Reshaping a minibinder against a DUF5082 protein

The starting design is a 79-residue minibinder whose two helices lie along the helices of its target, a DUF5082 domain-containing protein from Rossellomorea marisflavi. None of these binders was made or tested, so all structures and outcomes are predictions.

Target sequence: MEEYCKWEGIAILDVINTAKKAKYATEMTALINHLVKMQKVISAFDESVSYTKYGHQSYASDWTGETRSAYDSLVDELNMIENNVYDIHKELISEIKKEIANLAQKVKELE

Starting binder: DKTRMEEIEEYLEKQEGAVAEQLEVQKELLELQESGDIDSDEVVEKLKELKKVAPRWRKVAKKLLKALKELAEEVAEKQ

The binder's first helix runs from target Glu27 to Tyr59, with binder Gln22 and Gln26 forming hydrogen bonds midway. The second returns along target Leu74, Ile81, Ile88 and Leu92, a hydrophobic strip edged by salt bridges.

Introducing Leu71Ala leaves predicted affinity about the same. The leucine, late in the second helix, rests against target Glu99, while alanine makes no lasting contact. New salt bridges from binder Arg4 to target Glu27 and Glu99 may offset the loss. The starting design stays.

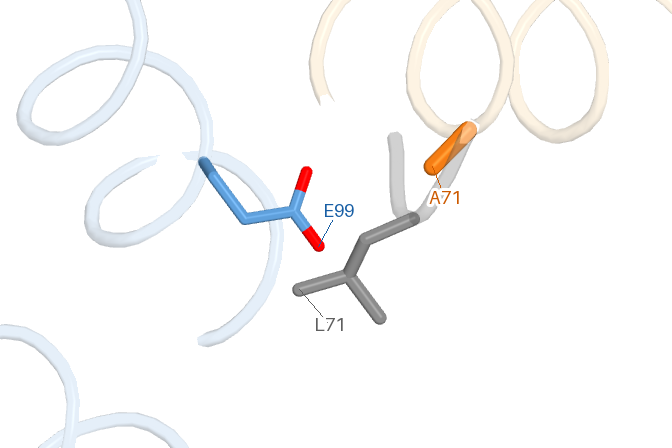
Leu71Ala near target Glu99, with the old side chain in gray, the new one in orange and the target residue in blue. Dashes in these pictures mark polar contacts in a single prediction; the text counts only contacts that most of the models share.

The model says Arg58Gln strengthens the interface. In the middle of the second helix, arginine lies against target Asn84, whereas glutamine meets target Ile88. A shorter, uncharged side chain plausibly suits this hydrophobic strip better. This mutant becomes the best design so far.

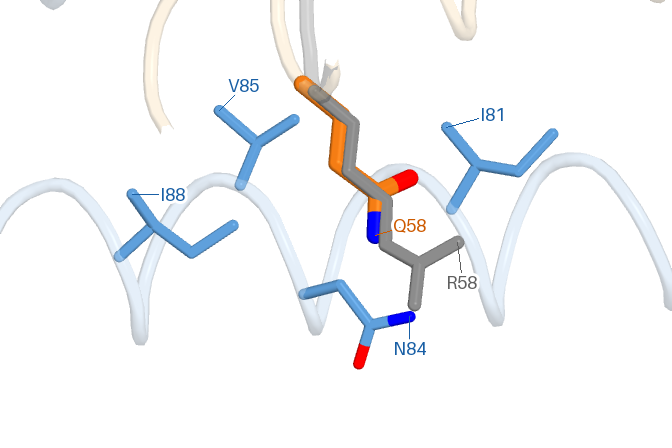
Arg58Gln with target Ile81, Asn84, Val85 and Ile88.

In the prediction, Gln33Phe appears to compromise binding. At the end of the first helix, the ring keeps glutamine's contacts with target Gly55 and Tyr59 and adds Tyr71. However, binder Gln22 and Gln26 lose their packing against target Ser48 and Thr52, so the bulk may shift the helix. The edit is dropped.

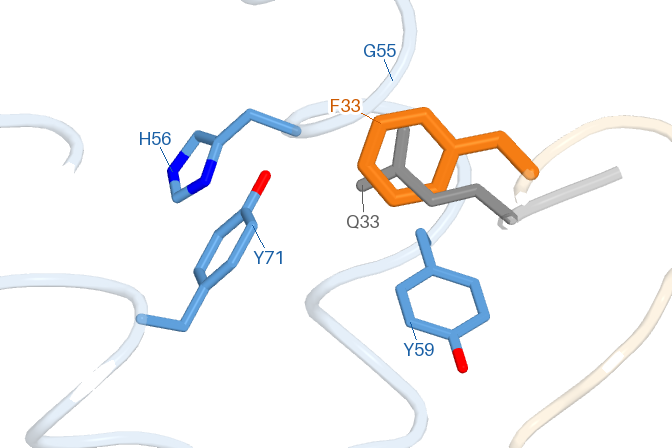
Gln33Phe with target Gly55, His56, Tyr59 and Tyr71.

With Glu16Tyr, computed affinity falls below that of the best design so far. This first-helix position still touches target Val41 and now reaches Lys37, but binder Glu9 loses its hydrogen bond to target His34. Removing a negative charge near the target's lysine may also cost something. Glutamate stays.

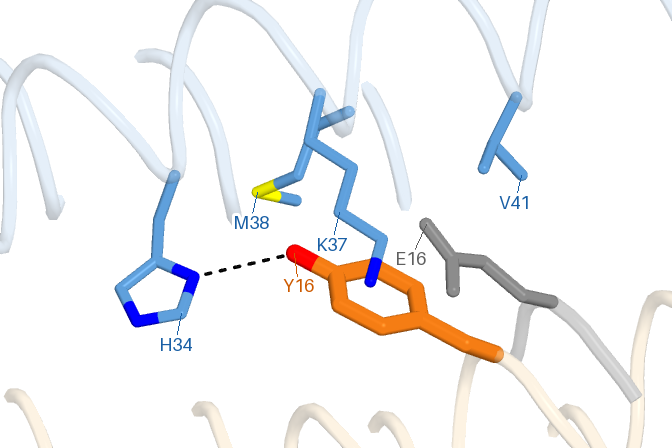
Glu16Tyr with target His34, Lys37, Met38 and Val41.

Introducing Val44Glu lowers predicted affinity. In the best design so far, this valine early in the second helix touches target Ala70, while glutamate finds no stable partner. Trading a nonpolar contact for an unpaired charge is a likely cause, and the edit is set aside.

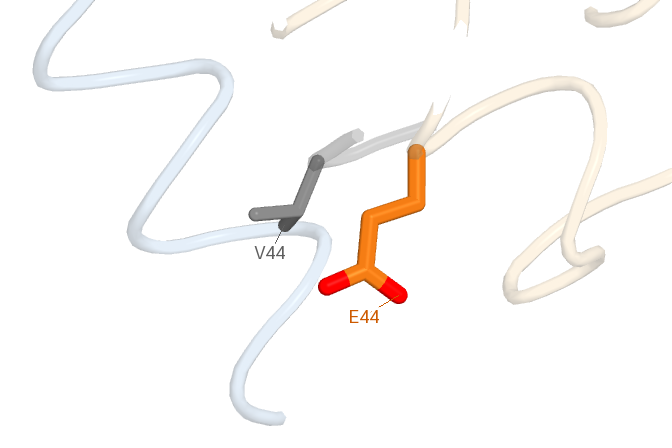
Val44Glu with the old binder laid onto the new pose and no target residue near enough to draw.

The model says Gln33Leu weakens the interface. Leucine keeps target Tyr59 and exchanges Gly55 for Trp63, while distant binder Glu9 loses its hydrogen bond and salt bridge. Since phenylalanine also fares worse, the site may prefer a polar amide to a hydrophobic group. Glutamine remains.

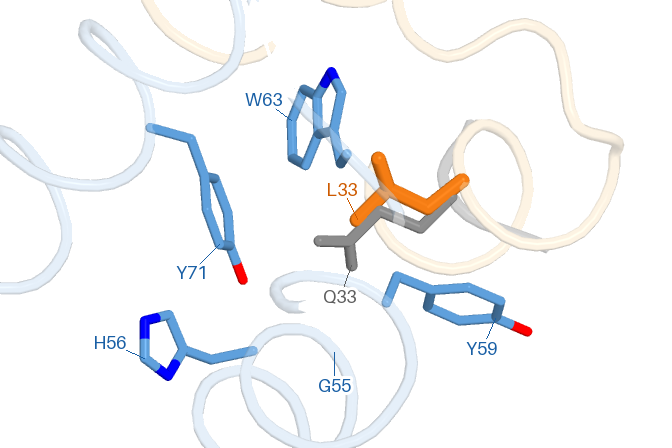
Gln33Leu with target Gly55, Tyr59 and Trp63.

By the calculation, Leu30Tyr appears neutral. Like leucine, the tyrosine sits against target Tyr51 and Tyr54 from late in the first helix, and it adds Gly55. Hydrogen bonds form around the binder's loop, but binder Glu16 and Val19 lose contacts, perhaps cancelling the gain. The edit is not kept.

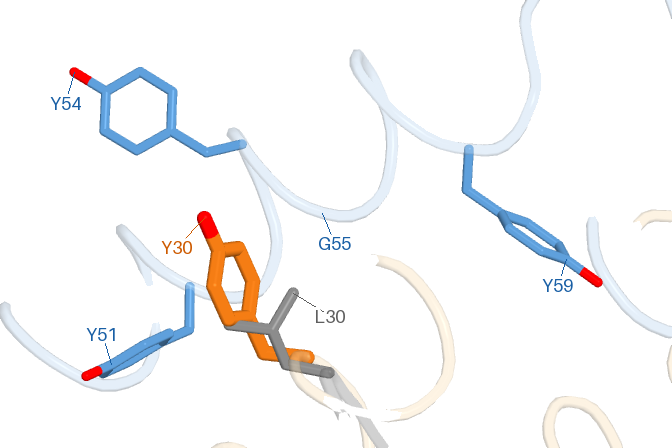
Leu30Tyr with target Tyr51, Tyr54, Gly55 and Tyr59.

With Leu23Arg, predicted affinity holds level. The first-helix leucine spans target Glu47, Ser48 and Tyr51, and arginine replaces that packing with a salt bridge to Glu47. The trade seems roughly even, perhaps because pairing charges means stripping water from them. Leucine stays.

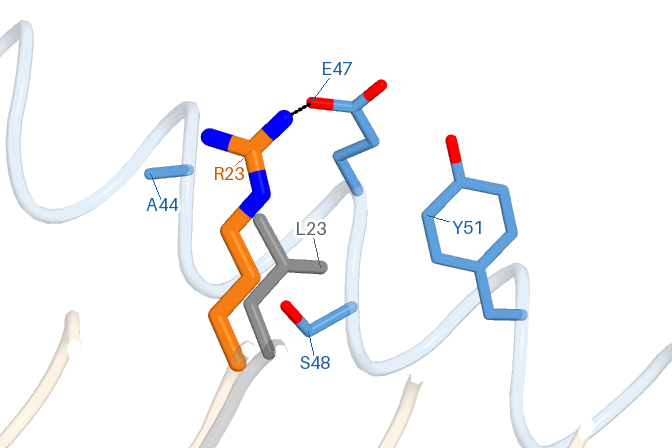
Leu23Arg with target Ala44, Glu47, Ser48 and Tyr51.

Introducing Gln26Tyr decreases modelled affinity. Glutamine nestles against target Ser48, Tyr51 and Thr52, hydrogen bonding to the threonine's backbone and side chain. Tyrosine turns instead toward target Phe45, Val49 and Glu82. Its new packing apparently cannot repay the lost hydrogen bonds, and the mutant is discarded.

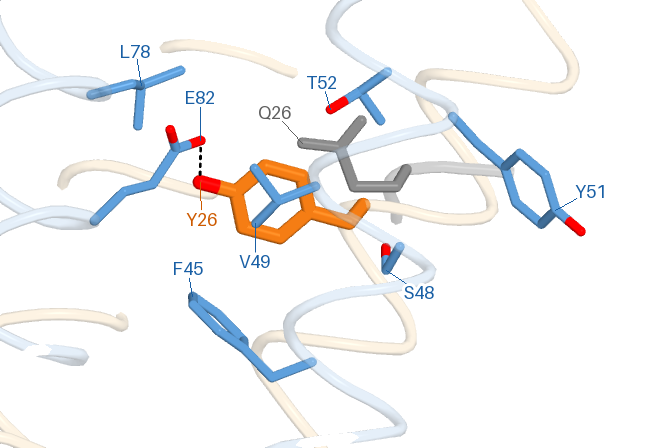
Gln26Tyr with target Phe45, Ser48, Val49, Tyr51, Thr52 and Glu82.

The model finds that Val19Leu weakens the interface. Valine, midway along the first helix, fits against target Ala44 and Phe45, while leucine keeps Phe45 but swaps Ala44 for Val41. Nearby binder Gln22 and Gln26 lose some packing, which suggests little room for a longer side chain. Valine is retained.

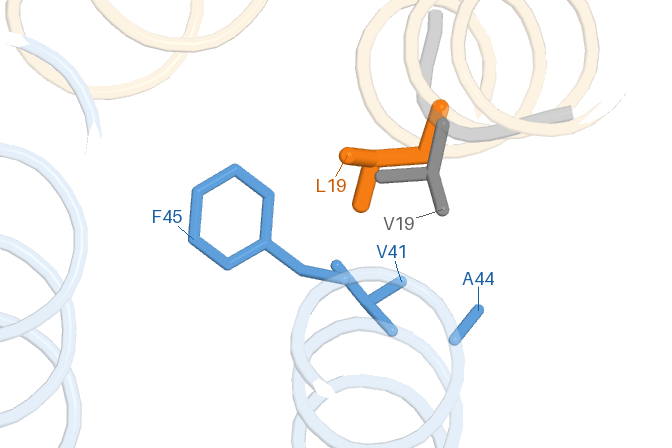
Val19Leu with target Val41, Ala44 and Phe45.

Leu30Phe appears to compromise predicted binding. The ring keeps target Tyr51 and Tyr54 and adds Gly55, which binder Gln33 stops touching. Tyrosine reaches the same residues without penalty, so neither ring size nor these direct contacts explain the drop. Leucine remains.

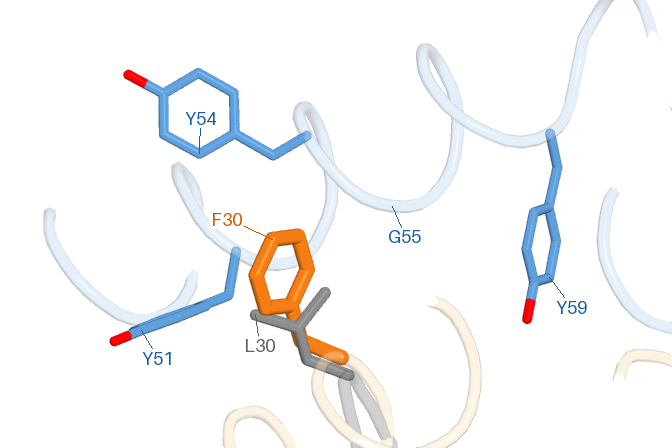
Leu30Phe with target Tyr51, Tyr54, Gly55 and Tyr59.

With Leu30Lys, computed affinity stays near that of the best design so far. Lysine gives up target Tyr54 but lies along Tyr51 and hydrogen bonds to it. Both tolerated replacements here have a polar tip, which may be what phenylalanine lacks. The edit is not carried forward.

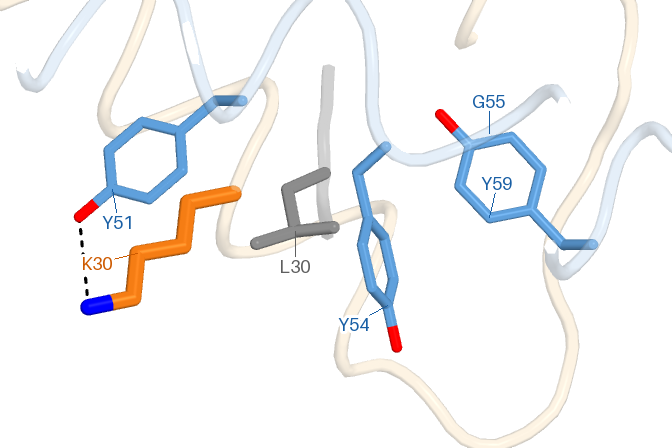
Leu30Lys with target Tyr51, Tyr54, Gly55 and Tyr59.

Introducing Gln79Asp leaves predicted affinity essentially unchanged. The binder's terminal glutamine only grazes target Lys106, and aspartate brushes target Lys20, Tyr24 and Lys106 without forming a salt bridge. The chain end is probably too mobile to profit from the charge, and glutamine stays.

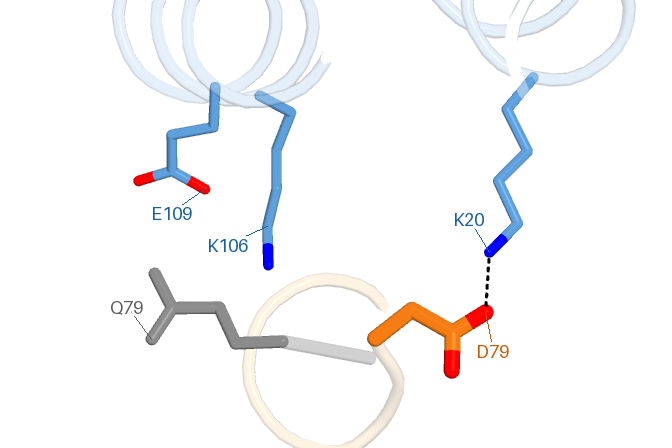
Gln79Asp with target Lys20, Lys106 and Glu109.

The model says Pro55Lys greatly strengthens the interface. Both residues touch target Ile81, so the likelier cause is the backbone: proline lacks the amide hydrogen a helix needs, and replacing it may relax the second helix. Elsewhere, binder Gln15 and Asp37 gain hydrogen bonds to target His89 and Tyr59, though some first-helix packing is lost. Pro55Lys+Arg58Gln is now the best design so far.

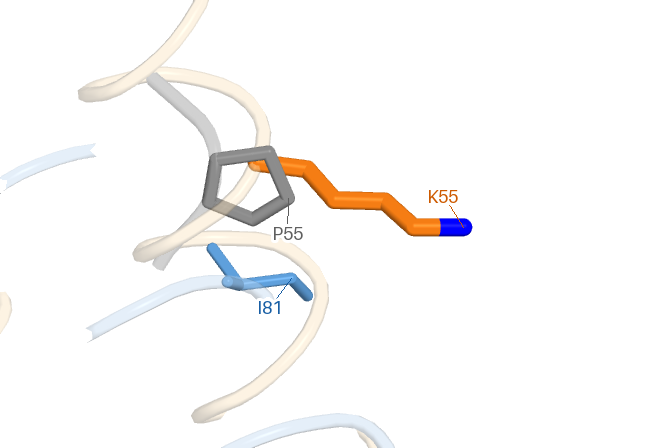
Pro55Lys with target Ile81.

In the prediction, Lys48Val appears neutral. Either side chain leans on target Leu74 from the second helix, although the mutant loses binder Lys51's contact with that leucine. Lysine's carbon chain seems to supply enough nonpolar surface already, and it stays.

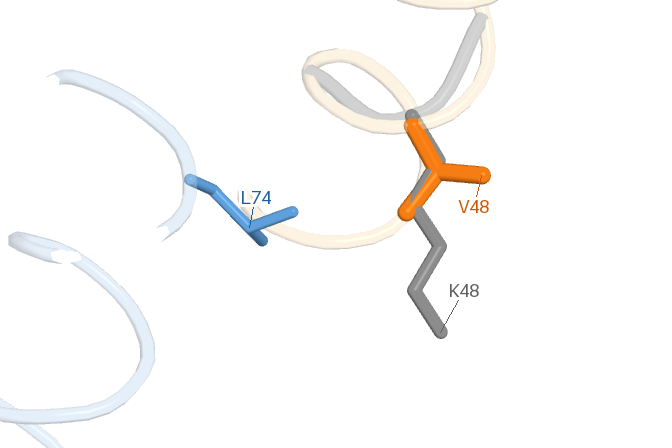
Lys48Val with target Leu74.

With Ile8Lys, predicted affinity diminishes. Isoleucine, early in the first helix, only skims target His34, whereas lysine forms a salt bridge with target Glu99. Binder Val75 meanwhile loses its contacts with target Glu99 and Lys106, so the bridge may come at the expense of useful packing. The edit is dropped.

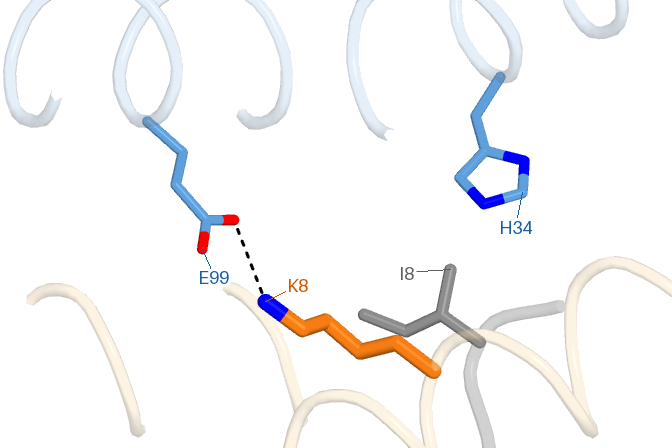
Ile8Lys with target His34 and Glu99.

Introducing Trp57Met increases predicted affinity. From the second helix, methionine keeps tryptophan's contacts with target Phe45 and Val85 and releases His89. Binder Glu16 and Val19 regain target Val41 and Phe45, and binder Gln58 hydrogen bonds to target Asn84. A slimmer, flexible side chain may let both helices settle. The edit joins the best design so far.

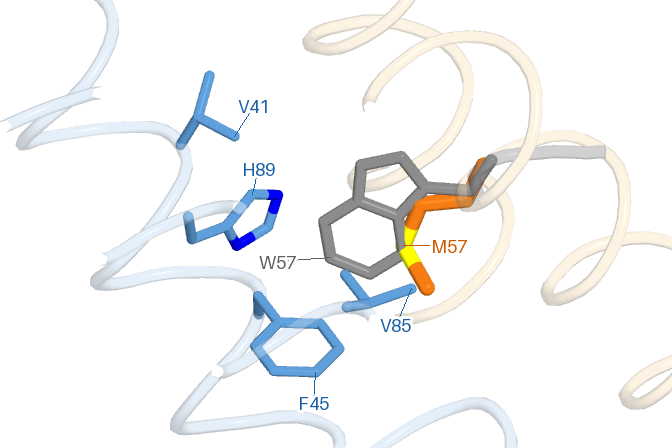
Trp57Met with target Val41, Phe45, Val85 and His89.

The model says Met5His leaves the interface about as strong. Methionine, near the start of the first helix, touches target Glu27 and Leu31. Histidine meets target Ala30 and Leu31 and hydrogen bonds to Glu27 and His34. Binder Glu9 loses its own bond to target His34, which may even the balance. Methionine stays.

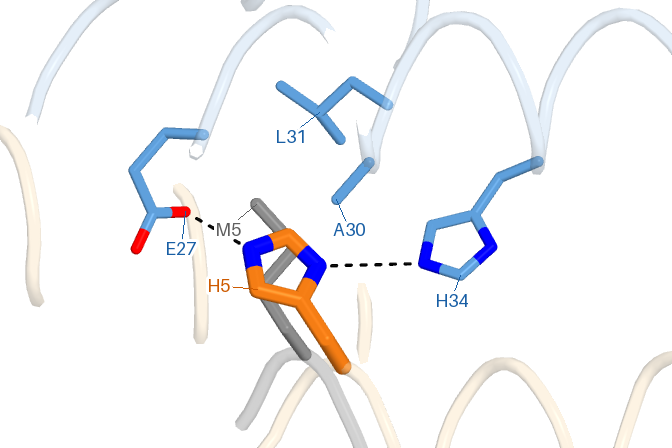
Met5His with target Glu27, Ala30, Leu31 and His34.

The best design overall is Pro55Lys+Trp57Met+Arg58Gln, predicted to bind far better than the start, with a confidently modelled interface.

Final binder: DKTRMEEIEEYLEKQEGAVAEQLEVQKELLELQESGDIDSDEVVEKLKELKKVAKRMQKVAKKLLKALKELAEEVAEKQ

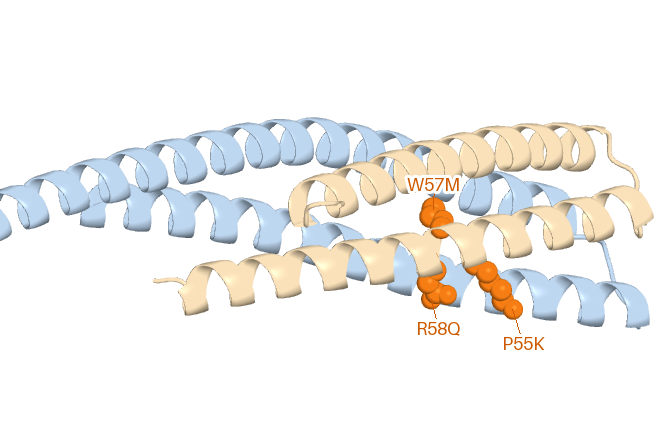
The final complex, with the target in pale blue, the binder in pale orange and the side chains of Pro55Lys+Trp57Met+Arg58Gln as orange spheres.

Against this target, the predictions favor a second helix with a helix-friendly residue at binder position 55, a flexible hydrophobic one at 57 facing target Phe45 and Val85, and a neutral amide at 58. Binder Leu47, Leu50, Leu64, Leu65 and Leu68 cover the target's hydrophobic strip, and binder Lys51 and Lys69 pair with target Glu77 and Glu91, though no mutant probes these positions.

On the binder's first helix, the predictions favor glutamate at 16, compact valine at 19 and hydrogen-bonding glutamines at 26 and 33. Binder positions 5, 23, 30, 48, 71 and 79 accept some change without gain. The choices they disfavor are proline at 55, lysine at 8, glutamate at 44, leucine at 19 or 33, phenylalanine at 30 or 33 and tyrosine at 16 or 26. Several of these add a local contact while costing others, so each edit is best judged across the whole interface.